The target, a bacterial glycine cleavage system H protein: MGIVRGCEIPEDLMYNVDNNVWLRKEDDGSVTIGMTSYACALAGQIVSYTPKGAGKDIKKDKSAATVESGKWVGPLKSPVSGTVVSSNDEVAKDPGLINKDPYGSGWIAKLTPTDFAGDSGELKTGADALTAFEEKMTADGFGGC

The starting design, a 64-residue minibinder: MSVREIIESFRAVARELHREGLDEEEDELYAVEKEFMKDPGDRRIARRLIRLIERLRRILARLQ

Predicted structure:
Amino acid sequence: MGIVRGCEIPEDLMYNVDNNVWLRKEDDGSVTIGMTSYACALAGQIVSYTPKGAGKDIKKDKSAATVESGKWVGPLKSPVSGTVVSSNDEVAKDPGLINKDPYGSGWIAKLTPTDFAGDSGELKTGADALTAFEEKMTADGFGGC
Amino acid sequence: MSVREIIESFRAVARELHREGLDEEEDELYAVEKEFMKDPGDRRIARRLIRLIERLRRILARLQ
């Protein structure tokens, strides 16, 4: 488990660091995406989650879901183009799961990528992701989780 | 409209744009809202956001 300024950043995930989004490749070729623990720290308590329905297409860097806290509203920008396989019904019932378990039960969308190899070049993992998140935290003036 | 009412209207429209897959409209709404949140007391920026919300609601209404 990687940790940057007290924020958990699992080293085995892929990240779009600028958009503060994680991606996990699944065994069946789909991907799961969600908010990082750092994104959750910035947003505060999540109170609303509006996903796209199954079968909808999402282009890279476009919104896969609208996520809202009391002080923040934002798109979760997809790291890759793909078609929605599913949204998270448990998060729909309890948006606070995003805060409680952002890398597990708090996942935001599952997609079938349309060009994973072509879209994934900017994604970071392992030590490179940890370095990039520390640089982003410095640029953001963020002291730690 | 108060700042609170503007923010609530923005959130409602953002959800609808997302559900309808209106990505370019959603991007525009977030960009103008970002400017509004820098200085919510600026009447010029507030009116710009209000007019955008009204225009986007008309677009959404035509999809009904």
């Amino acid at each position: 488990m990687g940790i940057v300024r007290g924020c958990e950043i699992p080293e085995d995930l892929m990240y779009n660091v600028d958009n503060n989004v994680w991606l996990r490749k699944e065994d069946d070729g789909s991907v799961t995406i969600g908010m990082t623990s750092y994104a959750c720290a910035l947003a505060g308590q999540i109170v609303s989650y509006t996903p796209k329905g199954a079968g909808k297409d999402i282009k890279k860097d476009k919104s896969a879901a609208t996520v809202e806290s009391g002080k923040w509203v934002g798109p979760l920008k997809s790291p890759v183009s793909g078609t929605v396989v599913s949204s998270n019904d448990e998060v729909a019932k309890d948006p606070g799961l995003i805060n409680k378990d952002p890398y597990g039960s708090g996942w935001i969308a599952k997609l079938t990528p349309t060009d994973f190899a072509g879209d994934s070049g900017e994604l970071k993992t392992g030590a490179d992701a940890l370095t990039a998140f520390e640089e982003k935290m410095t640029a953001d003036g963020f002291g730690g989780c | 409209m108060s700042v609170r009412e503007i923010i609530e209207s923005f959130r409602a429209v953002a959800r609808e744009l997302h559900r309808e897959g209106l990505d370019e409209e959603e991007d525009e709404l977030y960009a103008v809202e970002k400017e509004f949140m820098k200085d919510p007391g600026d009447r010029r920026i507030a009116r710009r956001l209000i007019r955008l919300i009204e225009r986007l609601r008309r677009i959404l209404a035509r999809l009904q």

The site is a patch of strands and loops running roughly from Ser48 to Pro75 of the target. The binder's first helix lays Phe10 against the target's Val73, Arg11 and Arg15 against Glu68, and His18 beside Thr50 and Ala65. Its second helix faces the target's Lys52 and Lys62 with acidic side chains and rests Tyr30 on the stretch from Val73 to Pro75. Every structure and effect described here is predicted, and none comes from measurement.

The first step makes three mutations in the binder: arginine 11 to lysine, histidine 18 to leucine and arginine 44 to glutamate. Arg11 forms a salt bridge with the target's Glu68, His18 hydrogen-bonds to Ser63 and the backbone of Thr50, Lys52 and Ala64, and Arg44, on the third helix, has no stable contact. The variant scores far above the start and becomes the reference, the design on which further mutations are built. Lys11 loses the salt bridge, while Leu18 covers much the same patch as histidine without the hydrogen bonds. A nonpolar residue may suit that patch better, though this step cannot apportion the credit.

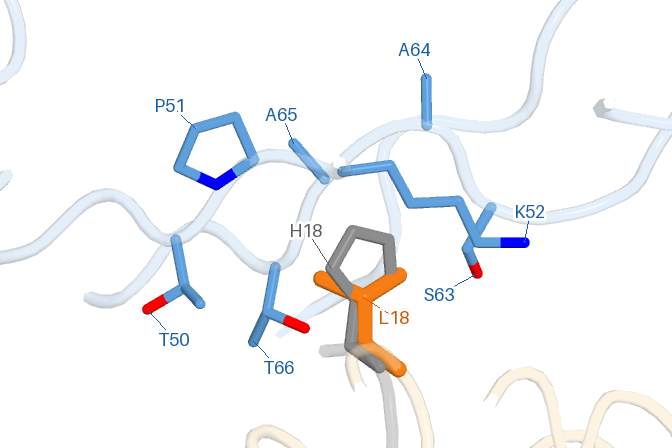
Histidine 18 to leucine, with the old side chain gray, the new one orange, and target residues Thr50 to Lys52 and Ser63 to Thr66 blue. The close-ups each come from a single predicted structure, whose polar contacts are dashed; the description keeps to bonds found in a majority of the models.

Glutamate 26 to methionine, on the second helix, replaces a residue that in the reference hydrogen-bonds to the target's Ser63. Predicted affinity is much lower. Met26 finds no lasting partner and the binder shifts, losing the contact between its Phe10 and the target's Val73. The glutamate probably helps hold the helices in register with the site.

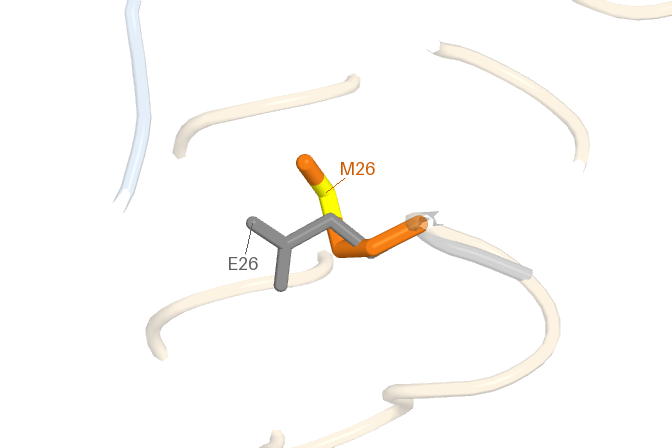
Glutamate 26 to methionine, with the old binder superimposed on the new pose and no target residue near enough to draw.

Next door, aspartate 27 to glutamate lengthens a side chain that forms a salt bridge with the target's Lys62. The variant scores below the reference. Glu27 keeps the bridge and also lies against the lysine, so the contacts do not explain the loss.

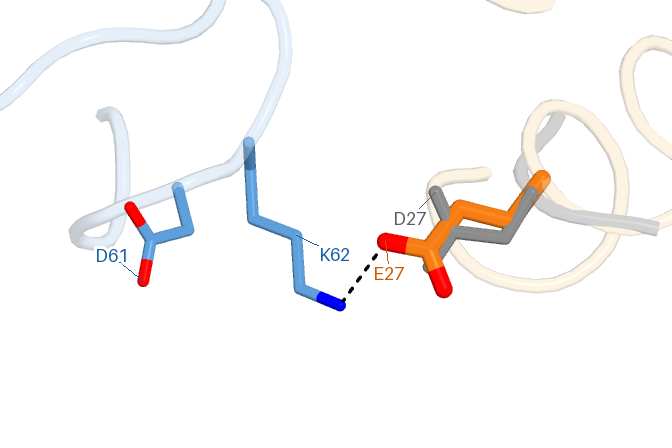
Aspartate 27 to glutamate, beside the target's Asp61 and Lys62.

The next step combines phenylalanine 10 to tryptophan, lysine 11 to arginine and aspartate 23 to arginine. Phe10 touches the target's Val73, Lys11 touches Glu68, Ser69 and Val73, and Asp23 pairs with Lys52 alongside Lys62. The combination is predicted to be very harmful, and the binder cannot be placed reliably. An arginine facing two lysines is a plausible cause, as is the bulk of tryptophan, but neither is tested alone.

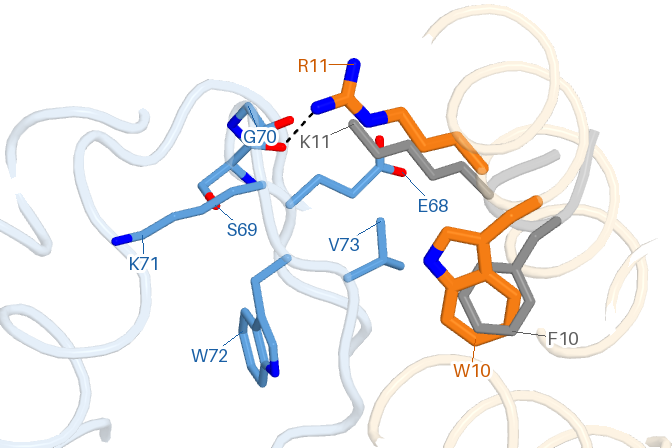
Lysine 11 to arginine and phenylalanine 10 to tryptophan, with target residues Glu68 to Val73.

Tyrosine 30 to tryptophan enlarges the ring lying on the target's Val73, Gly74 and Pro75. It is predicted to be harmless but no real gain, so tyrosine stays. Trp30 keeps those contacts and reaches Thr66 too, suggesting that either aromatic face covers this surface adequately.

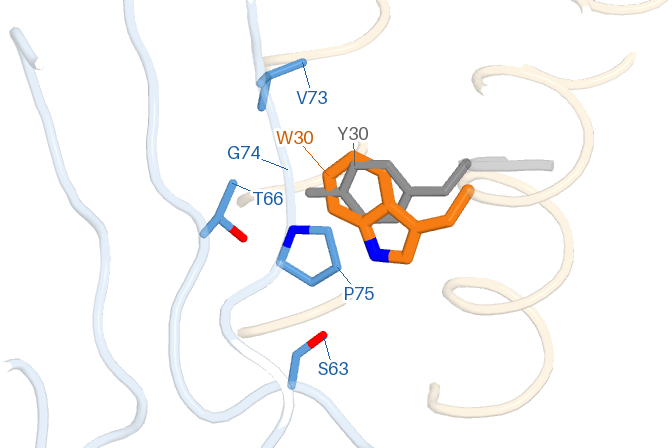
Tyrosine 30 to tryptophan, with the target's Ser63, Thr66 and Val73 to Pro75.

Aspartate 27 to threonine removes a charge paired with the target's Lys62. Predicted affinity is lower. Thr27 hydrogen-bonds to the lysine, but a neutral hydroxyl is probably a poorer partner for it than a carboxylate.

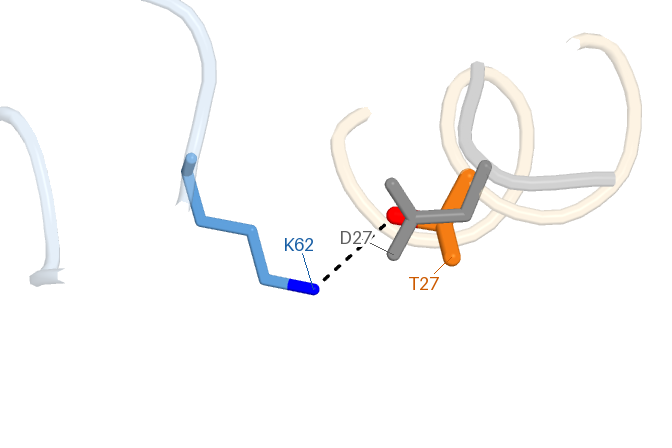
Aspartate 27 to threonine, beside the target's Lys62.

Leucine 18 to tyrosine puts a ring where leucine touches the target's Thr50, Pro51, Lys52, Ser63 and Ala65. This scores below the reference. Tyr18 hydrogen-bonds to the backbone of Thr50 and Lys52, but other contacts go, including the salt bridge from the binder's Asp23 to Lys52. The ring may be too large to fit without disturbing its neighbors.

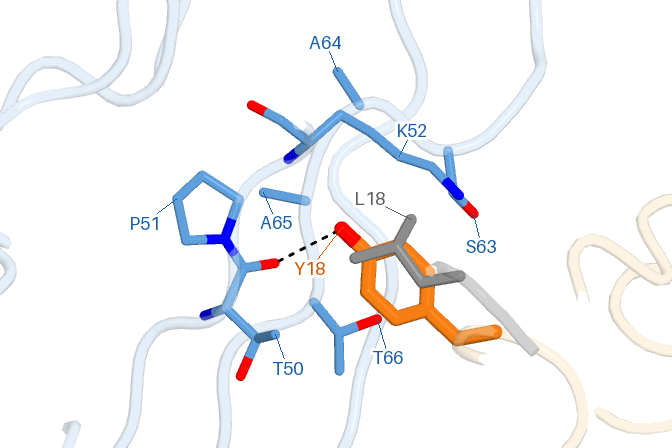
Leucine 18 to tyrosine, with target residues Thr50 to Lys52 and Ser63 to Thr66.

Leucine 18 to valine offers the same patch a shorter, branched side chain. Predicted affinity is higher, and this variant becomes the reference. Val18 touches only Thr50, Lys52 and Ala65 of the target, while the binder's Arg19 regains a contact with Thr50 lost in the first step. A compact residue probably lets the helix settle more comfortably.

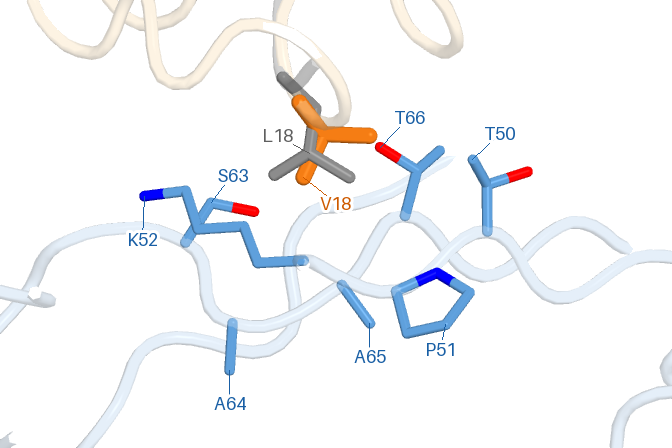
Leucine 18 to valine, with target residues Thr50 to Lys52 and Ser63 to Thr66.

Phenylalanine 10 to arginine exchanges the ring on the target's Val73 for a flexible, charged chain. The variant scores far below the reference and has no dependable binding geometry. The likely reason is the loss of hydrophobic cover for Val73.

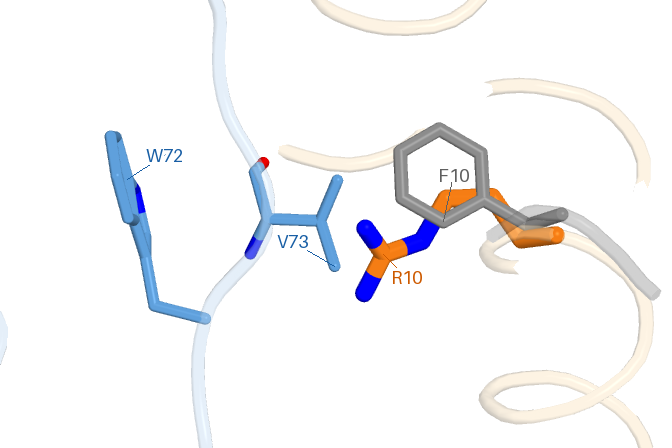
Phenylalanine 10 to arginine, beside the target's Trp72 and Val73.

Tyrosine 30 to glutamine puts an amide in place of the ring over the target's Val73, Gly74 and Pro75. Predicted affinity is much lower, and the binder's position becomes uncertain. Glutamine presumably cannot supply the broad, flat face that sits well on glycine and proline.

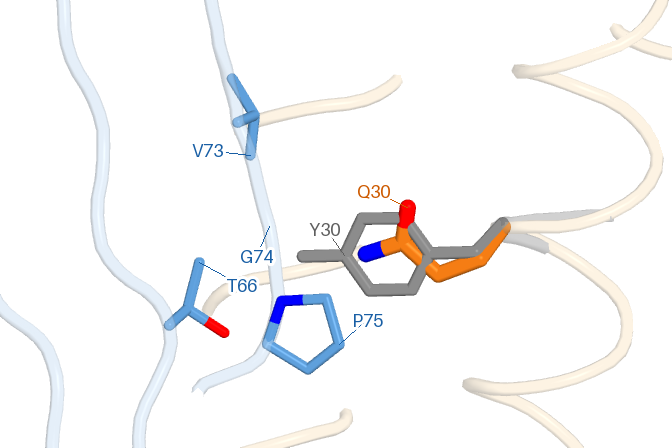
Tyrosine 30 to glutamine, overlaid on the earlier pose, with the target's Thr66 and Val73 to Pro75.

Methionine 1 to proline, glutamate 20 to methionine and isoleucine 53 to leucine come together. Glu20 only grazes the target's Lys56, and the other two have no persistent contact. The set is predicted to be harmful. The new residues engage the target no more than the old; elsewhere, the binder's Tyr30 loses Val73 and its Lys11 gains a hydrogen bond to the Ser69 backbone. Nothing here singles out one mutation as the cause.

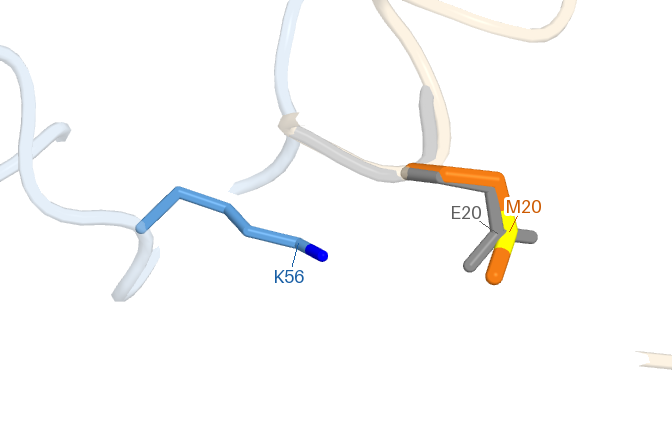
Glutamate 20 to methionine, near the target's Lys56.

Tyrosine 30 to isoleucine tries an aliphatic residue where the ring covers the target's Val73 to Pro75. It scores far below the reference. Ile30 touches Trp72 and Pro75 but leaves Val73 and Gly74. Taken with tryptophan and glutamine, this suggests that the position needs an aromatic shape and that hydrophobicity alone is not enough.

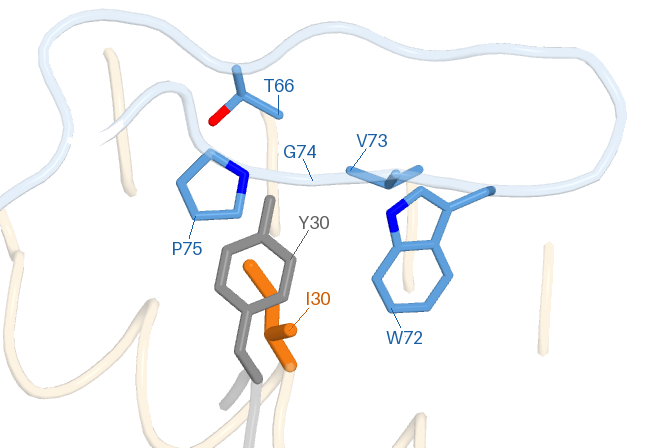
Tyrosine 30 to isoleucine, with the target's Thr66 and Trp72 to Pro75.

Valine 18 to histidine returns the starting residue to the spot where valine meets the target's Thr50, Lys52 and Ala65. The mutation is predicted to be very harmful. His18 touches more of the target, adding Ser63, Ala64 and a hydrogen bond to the Thr50 backbone. As with tyrosine, such bonds probably fail to repay the cost of fitting in a larger, polar ring and stripping away its water.

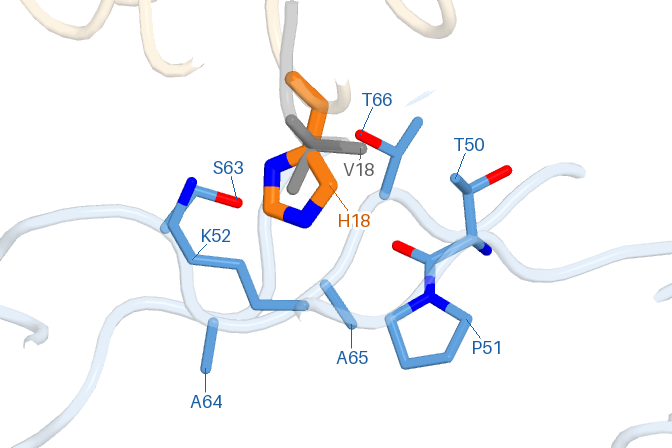
Valine 18 to histidine, with target residues Thr50 to Lys52 and Ser63 to Thr66.

Lysine 11 to arginine, now on its own, changes a residue lying against the target's Glu68 and Val73. It is predicted to be helpful and gives the new reference. Arg11 keeps both contacts, forms a salt bridge with Glu68 and hydrogen-bonds to the backbone of Ser69 and Gly70. Its guanidinium group can engage several acceptors at once, which likely explains the gain. The opposite mutation in the first step was probably carried along by its companions.

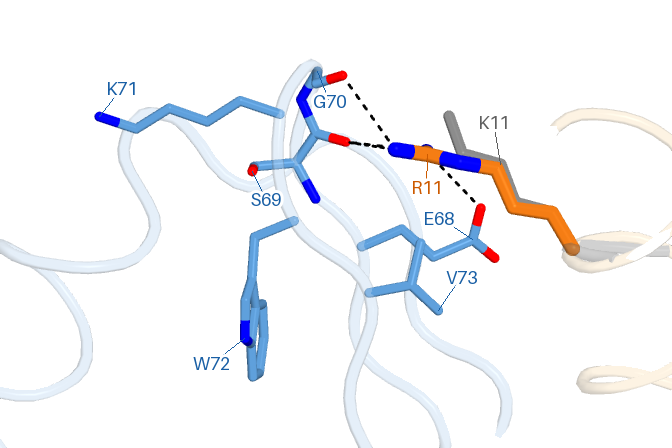
Lysine 11 to arginine, with target residues Glu68 to Val73.

Another step joins valine 18 to leucine, glutamate 20 to phenylalanine and leucine 22 to glutamate. Val18 sits on the target's Thr50, Lys52 and Ala65, Glu20 brushes Lys56, and Leu22, in the loop between helices, makes no regular contact. Predicted affinity is much lower. Leu18 adds Pro51 and Ser63, while neither Phe20 nor Glu22 holds a contact. Leucine has already scored below valine, and the other mutations may unsettle the binder's own turn, but their shares cannot be separated.

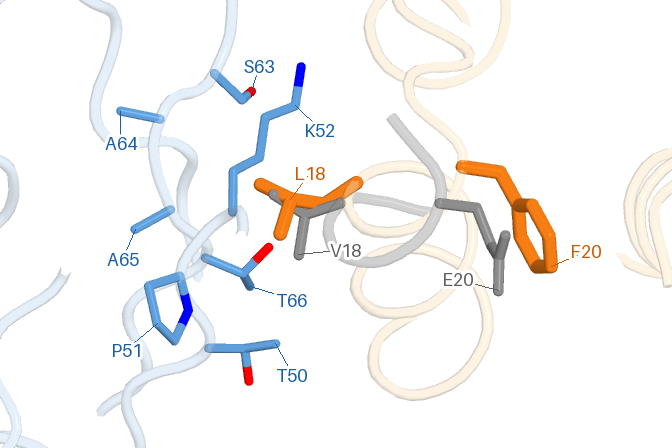
Valine 18 to leucine and glutamate 20 to phenylalanine, with target residues Thr50 to Lys52 and Ser63 to Thr66.

Glutamate 26 to tyrosine replaces the hydrogen-bond partner of the target's Ser63 with an aromatic residue. The variant scores far below the reference, with no trustworthy placement on the target. As with methionine, losing the carboxylate is the likely problem, perhaps compounded here by bulk.

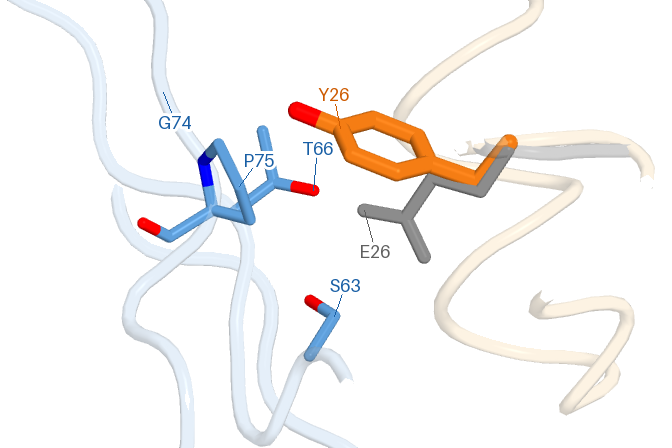
Glutamate 26 to tyrosine, overlaid on the earlier pose, with the target's Ser63, Thr66, Gly74 and Pro75.

The best design overall is the reference with Arg11 restored. It scores far above the start, has a confidently predicted interface, and differs only by histidine 18 to valine and arginine 44 to glutamate, the latter never tested alone.

Its sequence: MSVREIIESFRAVARELVREGLDEEEDELYAVEKEFMKDPGDREIARRLIRLIERLRRILARLQ

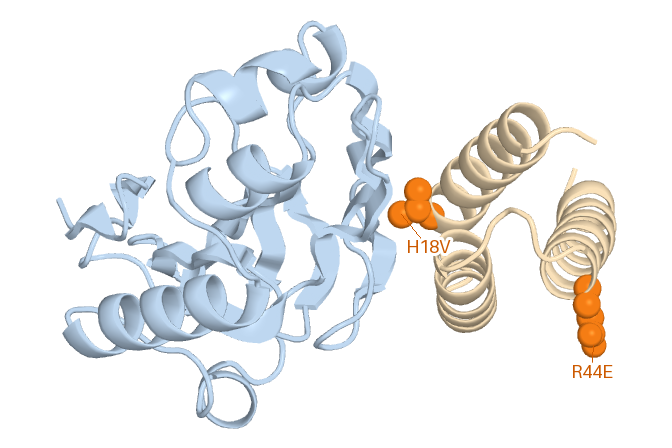
The final complex, with the target pale blue, the binder pale orange, and the changed side chains, Val18 and Glu44, as orange spheres.

For this target, the predictions favor a small nonpolar residue at binder position 18, against Thr50, Lys52 and Ala65, with valine the best of those tried. They favor aromatic cover for the target's Val73 to Pro75, from phenylalanine at 10 and tyrosine or tryptophan at 30. Around these, the preferred polar residues are arginine at 11 for the target's Glu68 and the adjoining loop backbone, glutamate at 26 for Ser63, and aspartate at 27, which joins the binder's Asp23 and Glu24 in facing the target's Lys52 and Lys62. The predictions argue against giving up either aromatic ring, reducing the negative charge of the second helix, or placing a polar ring at 18, even when it adds hydrogen bonds.